# Minibinder design against a Chloroflexota phospholipase/carboxylesterase/thioesterase domain-containing protein

Target sequence: MQTTEHFENHLPYILSTPDHIDPKKNYDLIILLHGYGASMHDLAGLAPAINSEDYIYLFINAPIELNIGYGQTGYAWVPVGDSSEIEKTSEMINSTINDYLDKCELQISKRYIGGFSQGGMMTIHVGLSSKINFSGAIVLSSRMYPEHEIKFSVNNPDNTKIFMVHGIQDSVLPVEDGRNTKNHLIQLGFDLEYHEYNMAHEITLEVIEDLKNWLIHSCKSS

Starting minibinder: MKIKAVLYTENGLRYFESRDENGEVIPLRLVASIFLVIRYLEERGFDPEKIKEVVSNPNVVIEMET

Computed backbone of the complex, before any changes:
């Protein structure tokens, strides 16, 4: 895949595209949001692992810079224990995506948004309430913000399918948080595919394989 | 028990592995975040200089006796 870094507008991002672009082909867009203390680089390897031919990928960098020790810099969408920035950060995510879509010379059909951990929390907030129509949301080892329940005006649940996964042995976000979020989203009426794995707070090859199958079999027909 | 740990990249994915003295993988094979790798090593009592070495230089193996 071809990869480029962009810093000009709202939030920085990595753009990953197929090696051979057909200007008459309709491509789908996958946006991926990294976890707390990570960056736009951390999930970028998922692009060739998922599908290197049919998708355009945006890996968006979170706005809050963190010193994560040992000479390393990481980023966050919101501060730990403080979701007051979630609306501002959500608007920055939406503006970044819209600016890309306005500049993009390729034909974009369906849009997917996904994320891991804190990026998955932003995926739920943005993906299910945005004016941008997302055909699917990909929620990896994550939850809703239950203690800071923002007045969450969800879109029509028929618009967006959900793929959601969690590790049974997750010591960062207990699997019960994932189960509670899954049950709440089902109660709201979303079409949701849910998997649990014998893993920790991580993304495994099994997760990637199930995600690929969901994209092909559950999302193509809508 | 000796624990070996390494951060590496394969097929565009970042991996963190820890192995016991028999070569068996101890949990957290993955990556999603360099931050999580740092927390994993700190929680297990790795020396800060070894932590800095592994996160600054991919494919460097560090060892600890538990």
């Amino acid at each position: 895949m071809q990869t480029t870094e962009h810093f000009e507008n709202h939030l920085p991002y990595i753009l990953s595209t197929p090696d051979h672009i057909d200007p008459k082909k309709n491509y789908d867009l996958i946006i991926l949001l990294h976890g707390y203390g990570a960056s736009m680089h951390d999930l970028a390897g998922l692009a060739p692992a998922i599908n290197s031919e049919d998708y355009i990928y945006l890996f968006i960098n979170a706005p809050i810079e963190l010193n994560i020790g040992y000479g390393q810099t990481g980023y966050a969408w919101v501060p730990v224990g403080d979701s007051s920035e979630i609306e501002k950060t959500s608007e920055m995510i939406n503006s970044t995506i819209n600016d890309y879509l306005d500049k993009c010379e390729l034909q974009i059909s369906k849009r997917y948004i996904g994320g891991f951990s804190q990026g998955g929390m932003m995926t739920i907030h943005v993906g299910l309430s945005s004016k941008i129509n997302f055909s699917g949301a990909i929620v990896l080892s994550s939850r809703m913000y239950p203690e800071h329940e923002i007045k969450f005006s969800v879109n029509n649940p028929d618009n967006t399918k959900i793929f959601m996964v969690h590790g049974i042995q997750d010591s960062v976000l207990p699997v019960e948080d994932g189960r509670n979020t899954k049950n709440h989203l089902i109660q709201l009426g979303f079409d949701l595919e849910y998997h649990e794995y014998n893993m920790a707070h991580e993304i495994t090859l099994e997760v990637i394989e199930d995600l690929k199958n969901w994209l092909i079999h559950s999302c193509k027909s809508s | 028990m000796k624990i070996k740990a390494v951060l590496y990249t394969e097929n565009g994915l970042r991996y963190f592995e820890s192995r016991d003295e028999n070569g068996e993988v101890i949990p957290l094979r993955l990556v999603a975040s360099i931050f999580l790798v740092i927390r994993y090593l700190e929680e297990r009592g790795f020396d800060p200089e070894k932590i800095k070495e592994v996160v600054s230089n991919p494919n460097v193996v560090i060892e600890m006796e538990t």

All structures and binding outcomes here are computed predictions, not measurements.

## The binder's helices and the loop leading into them

Round 1 tries R29G/I34K. The binder's Arg29 grazes target Glu202, while Ile34, in the first helix, brushes target Asp42, Ile68 and Gln72. The prediction: probably a neutral change, so the starting design remains the baseline. Lys34 hydrogen-bonds to Gln72 and binder Ser33 settles against target Ala38, but binder Ala32 leaves target Phe116. Gains and losses may cancel.

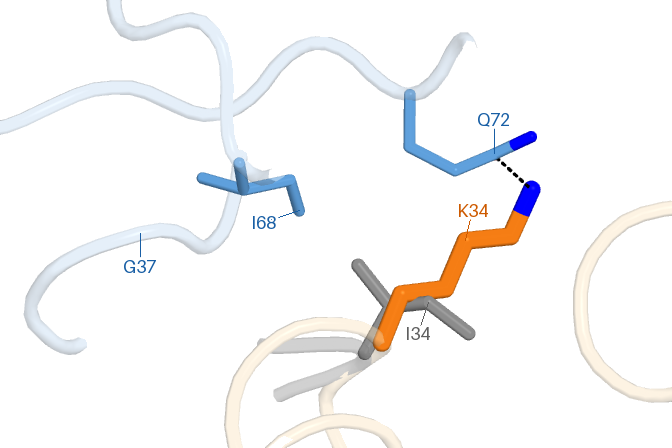
I34K beside target Gly37, Ile68 and Gln72, with the old side chain gray, the new one orange and target residues blue. Dashes in these pictures mark polar contacts in a single prediction; only those that persist from model to model count as bonds in the text.

Round 2 tests E42S/I51A/K52F. All three original helix residues rest against target Tyr70, and Glu42 also hydrogen-bonds to it. Swapping in this trio is predicted to leave a far weaker binder, and it is dropped. No reliable pose emerges, plausibly because shortening two side chains and reshaping a third dismantles the cradle around the tyrosine ring.

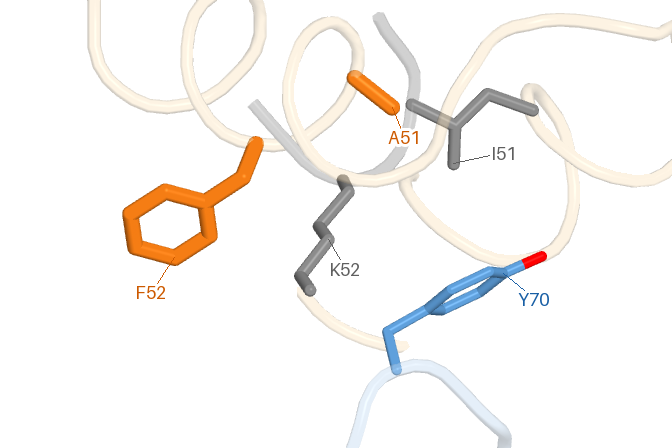
K52F and I51A near target Tyr70.

Round 3 brings L28I/L30Q/E42D. Both binder leucines sit in a loop skimming target Glu202, with Leu30 also near Ile203; Glu42 holds target Tyr70. The set weakens predicted binding and is not kept. Asp42 preserves the Tyr70 contacts, but Ile28 has no stable partner and Gln30 only grazes His201 and Glu202. A polar residue at 30 may suit the neighborhood of Ile203 poorly.

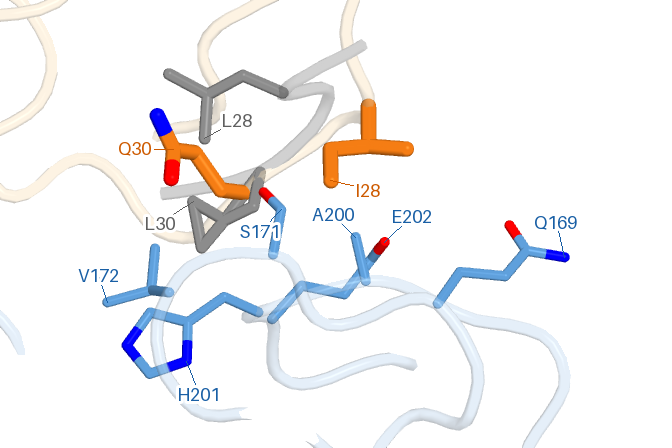
L30Q and L28I near target His201 and Glu202, with the old binder overlaid on the new pose.

## The second strand and the loops

Round 4 makes L13R/L28F. Leu13, on the binder's second strand, lies against target Gly45 and Leu46, and Leu28 grazes target Glu202. Compared with the baseline, this variant shows a loss of predicted affinity and is set aside. Its pose is uncertain, though a charged arginine would seem a poor match for that nonpolar patch.

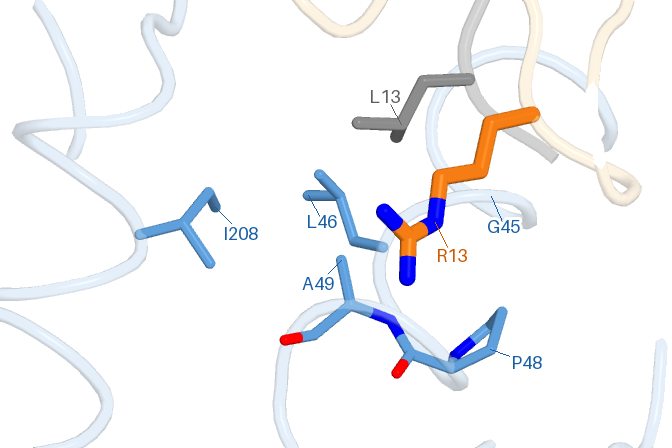
L13R near target Gly45, Leu46 and Ala49.

Round 5 combines G12P/L30G/S33A, all at lightly touching loop positions: Gly12 by target Gly45, Leu30 by Glu202 and Ile203, and Ser33 by Tyr36, Gly37, Ala38 and Asp42. Engineered into the baseline, they sharply loosen modelled binding and are discarded. The model cannot place this binder reliably. Proline restricts a backbone and glycine frees it, so altered loop shapes could be responsible.

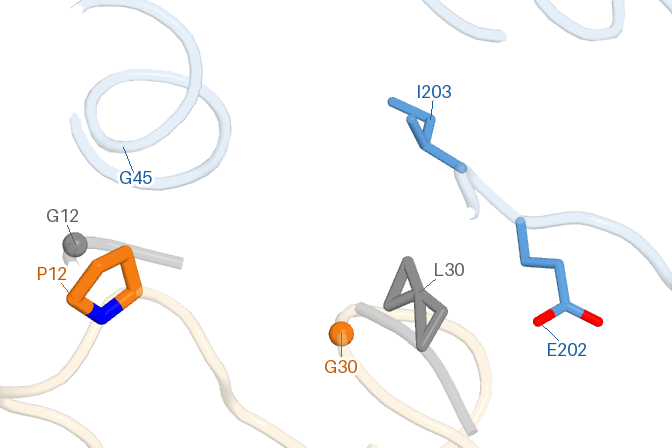
L30G and G12P with target Gly45, Glu202 and Ile203, the variant overlaid on the earlier pose.

## The sheet and the first helix

Round 6 tries V6Q/S18I/I34K. The binder's strand residues Val6 and Ser18 have no lasting target contact, and Ile34 brushes target Asp42, Ile68 and Gln72. The prediction: probably a better binder, and it becomes the baseline. Lys34 again hydrogen-bonds to Gln72 and lies against it, while binder Ala32 and Leu36 lose target Phe116. Gln6 and Ile18 stay off the interface. Since the same lysine bond came with no net gain in round 1, the contacts alone don't explain this result.

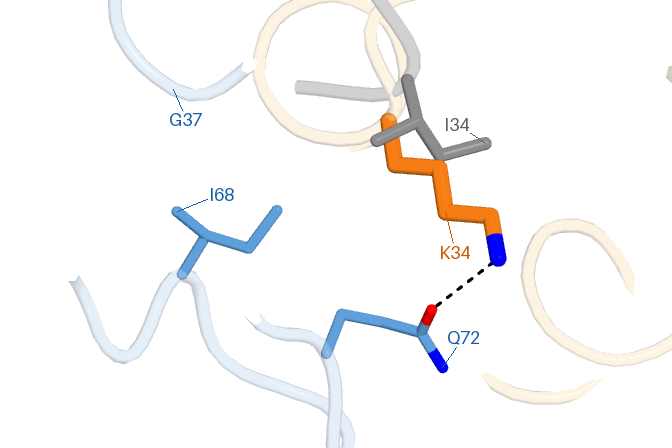
I34K with target Gly37, Ile68 and Gln72.

Round 7 tests L13K/K34G. Binder Leu13 covers target Gly45 and Leu46, and Lys34 bonds to target Gln72. Swapping in the pair is expected to leave a much weaker binder, so the baseline stands. There is no dependable pose. Putting charge on a nonpolar patch and replacing a bonding side chain with helix-destabilizing glycine could both hurt.

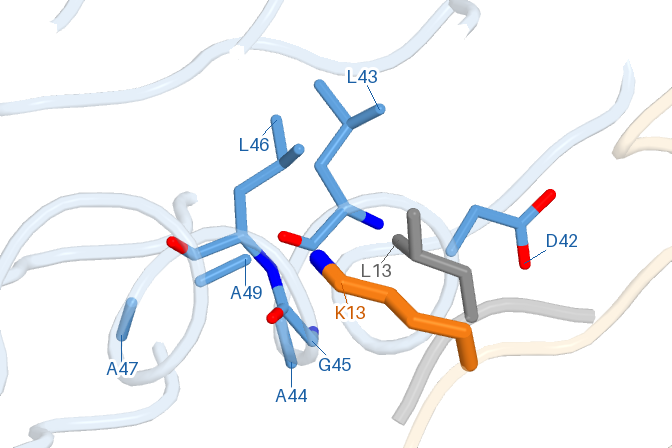
L13K near target Gly45 and Leu46, the variant overlaid on the earlier pose.

Round 8 makes R14Y/K34H/K52L. The binder's Arg14 forms a salt bridge with target Asp42, Lys34 bonds to Gln72, and Lys52 leans on Tyr70. The combination weakens predicted binding and is not carried forward. His34 and Leu52 keep their predecessors' contacts, and binder Leu30 gains target His201, but Tyr14 finds no stable partner. The lost salt bridge is the likeliest cost.

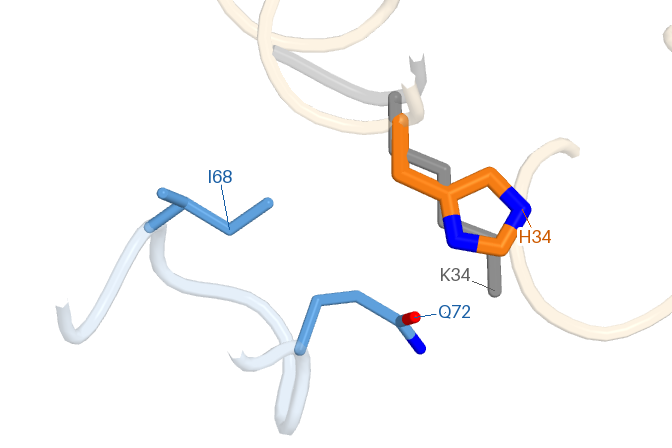
K34H beside target Ile68 and Gln72.

## The loop facing target Ile203

Round 9 brings G12Q/V31W/I51L. Binder Gly12 grazes target Gly45, Val31 sits against Ile203, and Ile51 against Tyr70. Relative to the baseline, the variant shows a large loss of computed affinity and is dropped. With no trustworthy pose, the cause is unclear, although tryptophan may be too bulky for the valine's space.

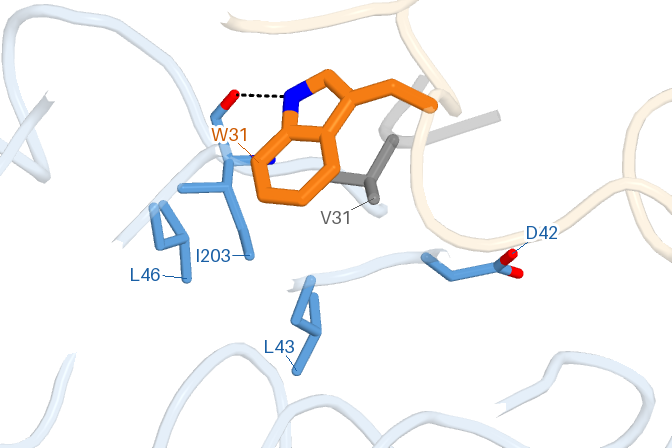
V31W among target Asp42, Leu43, Leu46 and Ile203.

Round 10 tries I26S/L28F/R29G in the same binder loop. Ile26 and Leu28 have no consistent partner, and Arg29 just reaches target Glu202. Built into the baseline, these substitutions tighten predicted binding, and all three are kept. The new residues touch the target's His201–Ile203 stretch only lightly, but their neighbors engage: Leu30 rests on Ile203 and forms a backbone-to-backbone hydrogen bond with it, and Val31 reaches target Leu43. The loop probably seats better as a whole. L28F and R29G each appeared earlier in sets that brought no gain, so no single substitution can claim the credit.

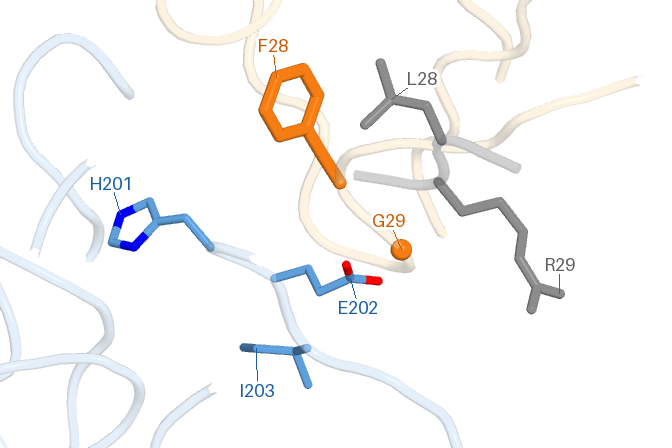
L28F and R29G along target His201, Glu202 and Ile203, with the old binder overlaid on the new pose.

## The surface around target Gly37 and Ile68

Round 11 tests F35I/I38Y/K52Q. Binder Phe35 lies across target Tyr36, Gly37 and Ile68, Ile38 contacts Ile68 and Tyr70, and Lys52 meets Tyr70. The prediction: probably a far worse binder, and the baseline stays. No convincing pose appears. Shrinking one side chain while enlarging its neighbor on the helix may spoil the fit around Ile68.

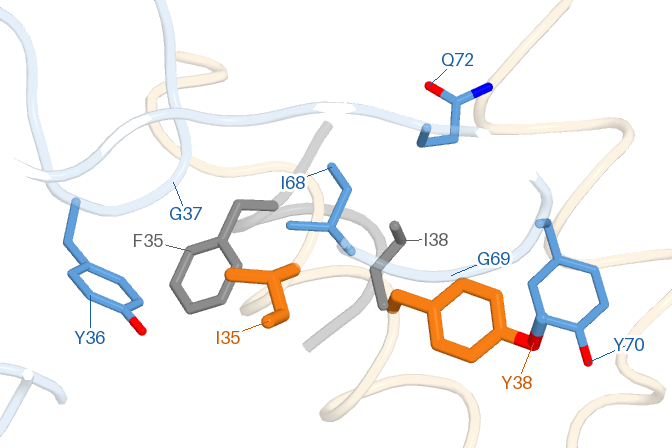
F35I and I38Y near target Tyr36, Gly37, Ile68 and Tyr70.

Round 12 makes L13I/S33A/F35Y. In the binder, Leu13 rests on target Gly45 and Leu46, Ser33 on Ala38, and Phe35 on Tyr36, Gly37 and Ile68. Swapping in these similar residues is predicted to leave a weaker binder, and none is kept. Tyr35 retains the ring's contacts, but Ile13 only grazes Gly45, Ala33 loosens from Ala38, and binder Val31 loses target Glu202. Shape, as well as hydrophobicity, seems to matter at 13.

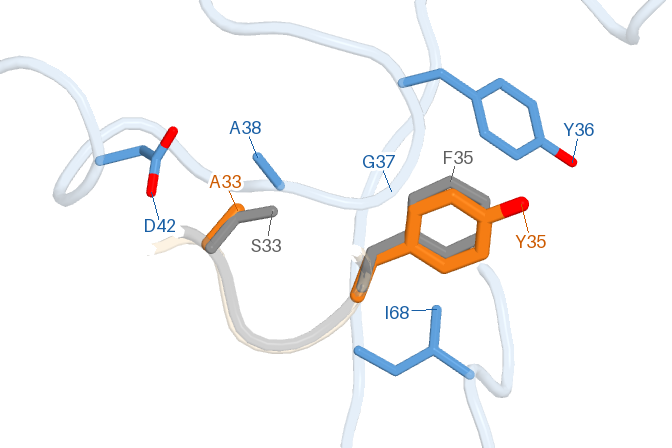
F35Y and S33A near target Tyr36, Gly37, Ala38 and Ile68.

Round 13 combines R14E/F28Y/F35V. Binder Arg14 pairs with target Asp42, Phe28 skims His201–Ile203, and Phe35 spans Tyr36, Gly37 and Ile68. The set weakens modelled binding and is dropped. Glu14 lies against target His41 with no salt bridge, Val35 misses Tyr36, and binder Leu13 trades target Leu46 for Ala44. New hydrogen bonds, from Tyr28's backbone to Ile203 and from binder Ser33 to Asp42, apparently cannot compensate.

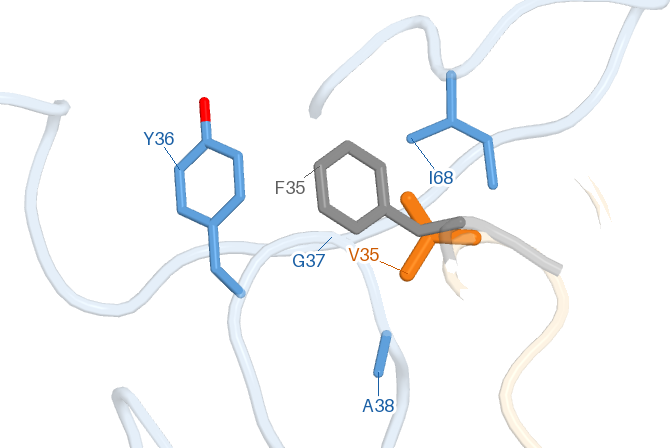
F35V beside target Tyr36, Gly37 and Ile68.

Round 14 tries L13F/P27K/F35S. Binder Leu13 covers target Gly45 and Leu46, Pro27 brushes Ala200–Glu202, and Phe35 covers Tyr36, Gly37 and Ile68. Against the baseline, this binder shows a steep loss of predicted affinity and is discarded. Phe13 moves to target Ala49, Lys27 has no stable contact, and binder Ser56 loses a hydrogen bond to target Gln72. Ser35 hydrogen-bonds to the backbone of Tyr36 and Gly37, probably a poor exchange for a ring's broad nonpolar surface.

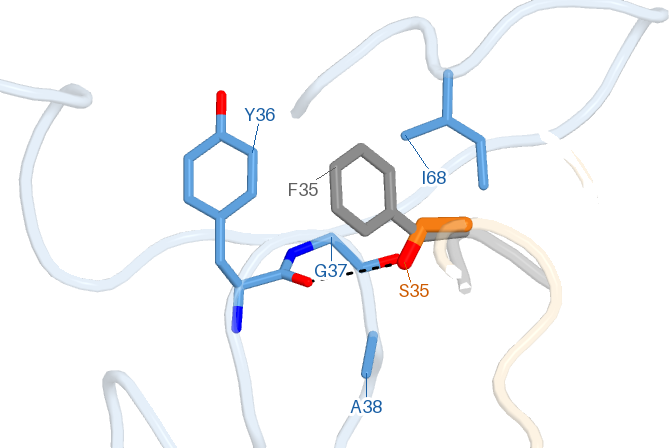
F35S beside target Tyr36, Gly37 and Ile68.

## Around target Glu202

Round 15 tests P27K/F28D/G29R, at three binder positions that lightly touch the target's Ala200–Ile203 loop. Introduced into the baseline, they loosen predicted binding and are not retained. Arg29 forms a salt bridge with Glu202, but Lys27 and Asp28 lose contact and the pose shifts. Binder Leu13 leaves target Gly45, and Val31 leaves Leu43 and Ile203. The new charge pair seems not to repay the lost packing.

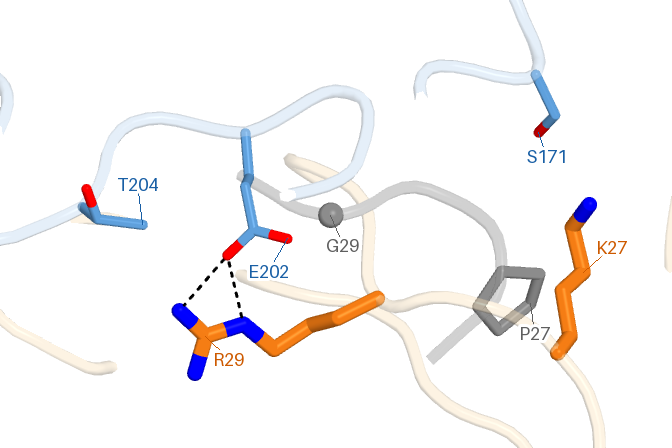
G29R and P27K near target Ser171, Glu202 and Thr204, with the old binder overlaid on the new pose.

Round 16 makes K4Y/V31A. Lys4, on the binder's first strand, has no lasting target contact, while Val31 nestles among target Leu43, Phe116, Glu202 and Ile203. The prediction: probably a better binder, and both substitutions are kept. Ala31 gives up Leu43 but holds the others, and Tyr4 stays off the interface. A smaller residue may sit more comfortably at 31, consistent with round 9's tryptophan, but the contacts don't establish which substitution helps.

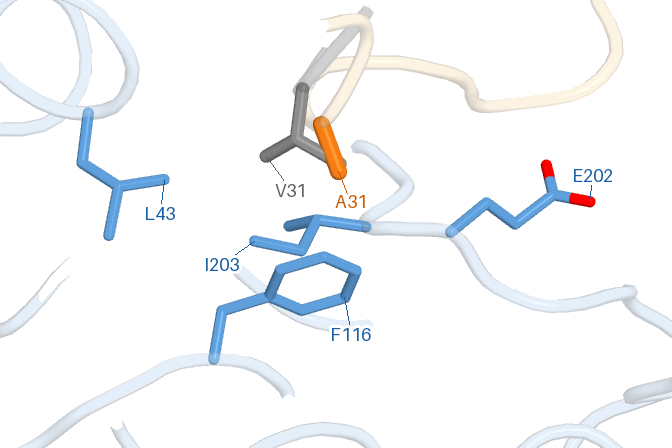
V31A among target Leu43, Phe116, Glu202 and Ile203.

## What the target wants

The best design carries K4Y/V6Q/S18I/I26S/L28F/R29G/V31A/I34K. It is predicted to bind far better than the start, with a confidently modelled interface.

Final sequence: MKIYAQLYTENGLRYFEIRDENGEVSPFGLAASKFLVIRYLEERGFDPEKIKEVVSNPNVVIEMET

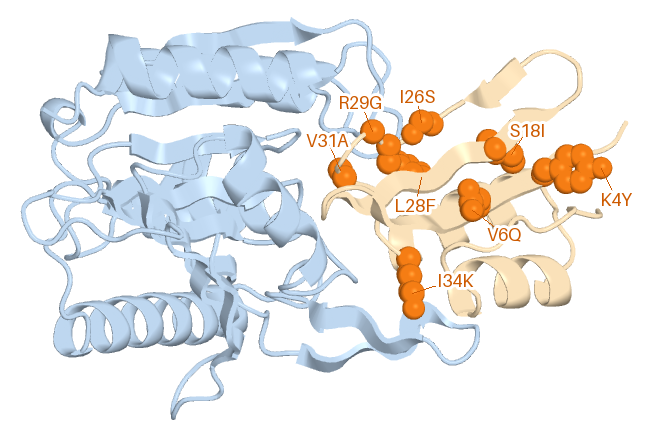
The final complex, with the target pale blue, the binder pale orange and side chains that differ from the start as orange spheres.

Every round changes several residues, so preferences at single positions are inferences. On the binder's second strand, the predictions favor Leu13 against target Gly45 and Leu46, and positively charged Arg14 opposite target Asp42. In the loop, they favor nonpolar Leu30 with its backbone bonded to target Ile203, a small residue at 31 near target Phe116, and Ser33 against target Ala38.

In the helices, they favor a hydrogen-bonding side chain at 34 for target Gln72 and phenylalanine at 35 over target Tyr36, Gly37 and Ile68. The binder's Ile38, Glu42, Ile51 and Lys52 surround target Tyr70, providing nonpolar surface and a hydrogen bond.

The predictions argue against charge or a different shape at binder position 13, losing the positive charge at 14, bulk at 31, shrinking 35, and stripping the side chains around Tyr70. Variants that gain a hydrogen bond or salt bridge while giving up established packing tend to fare worse in the models.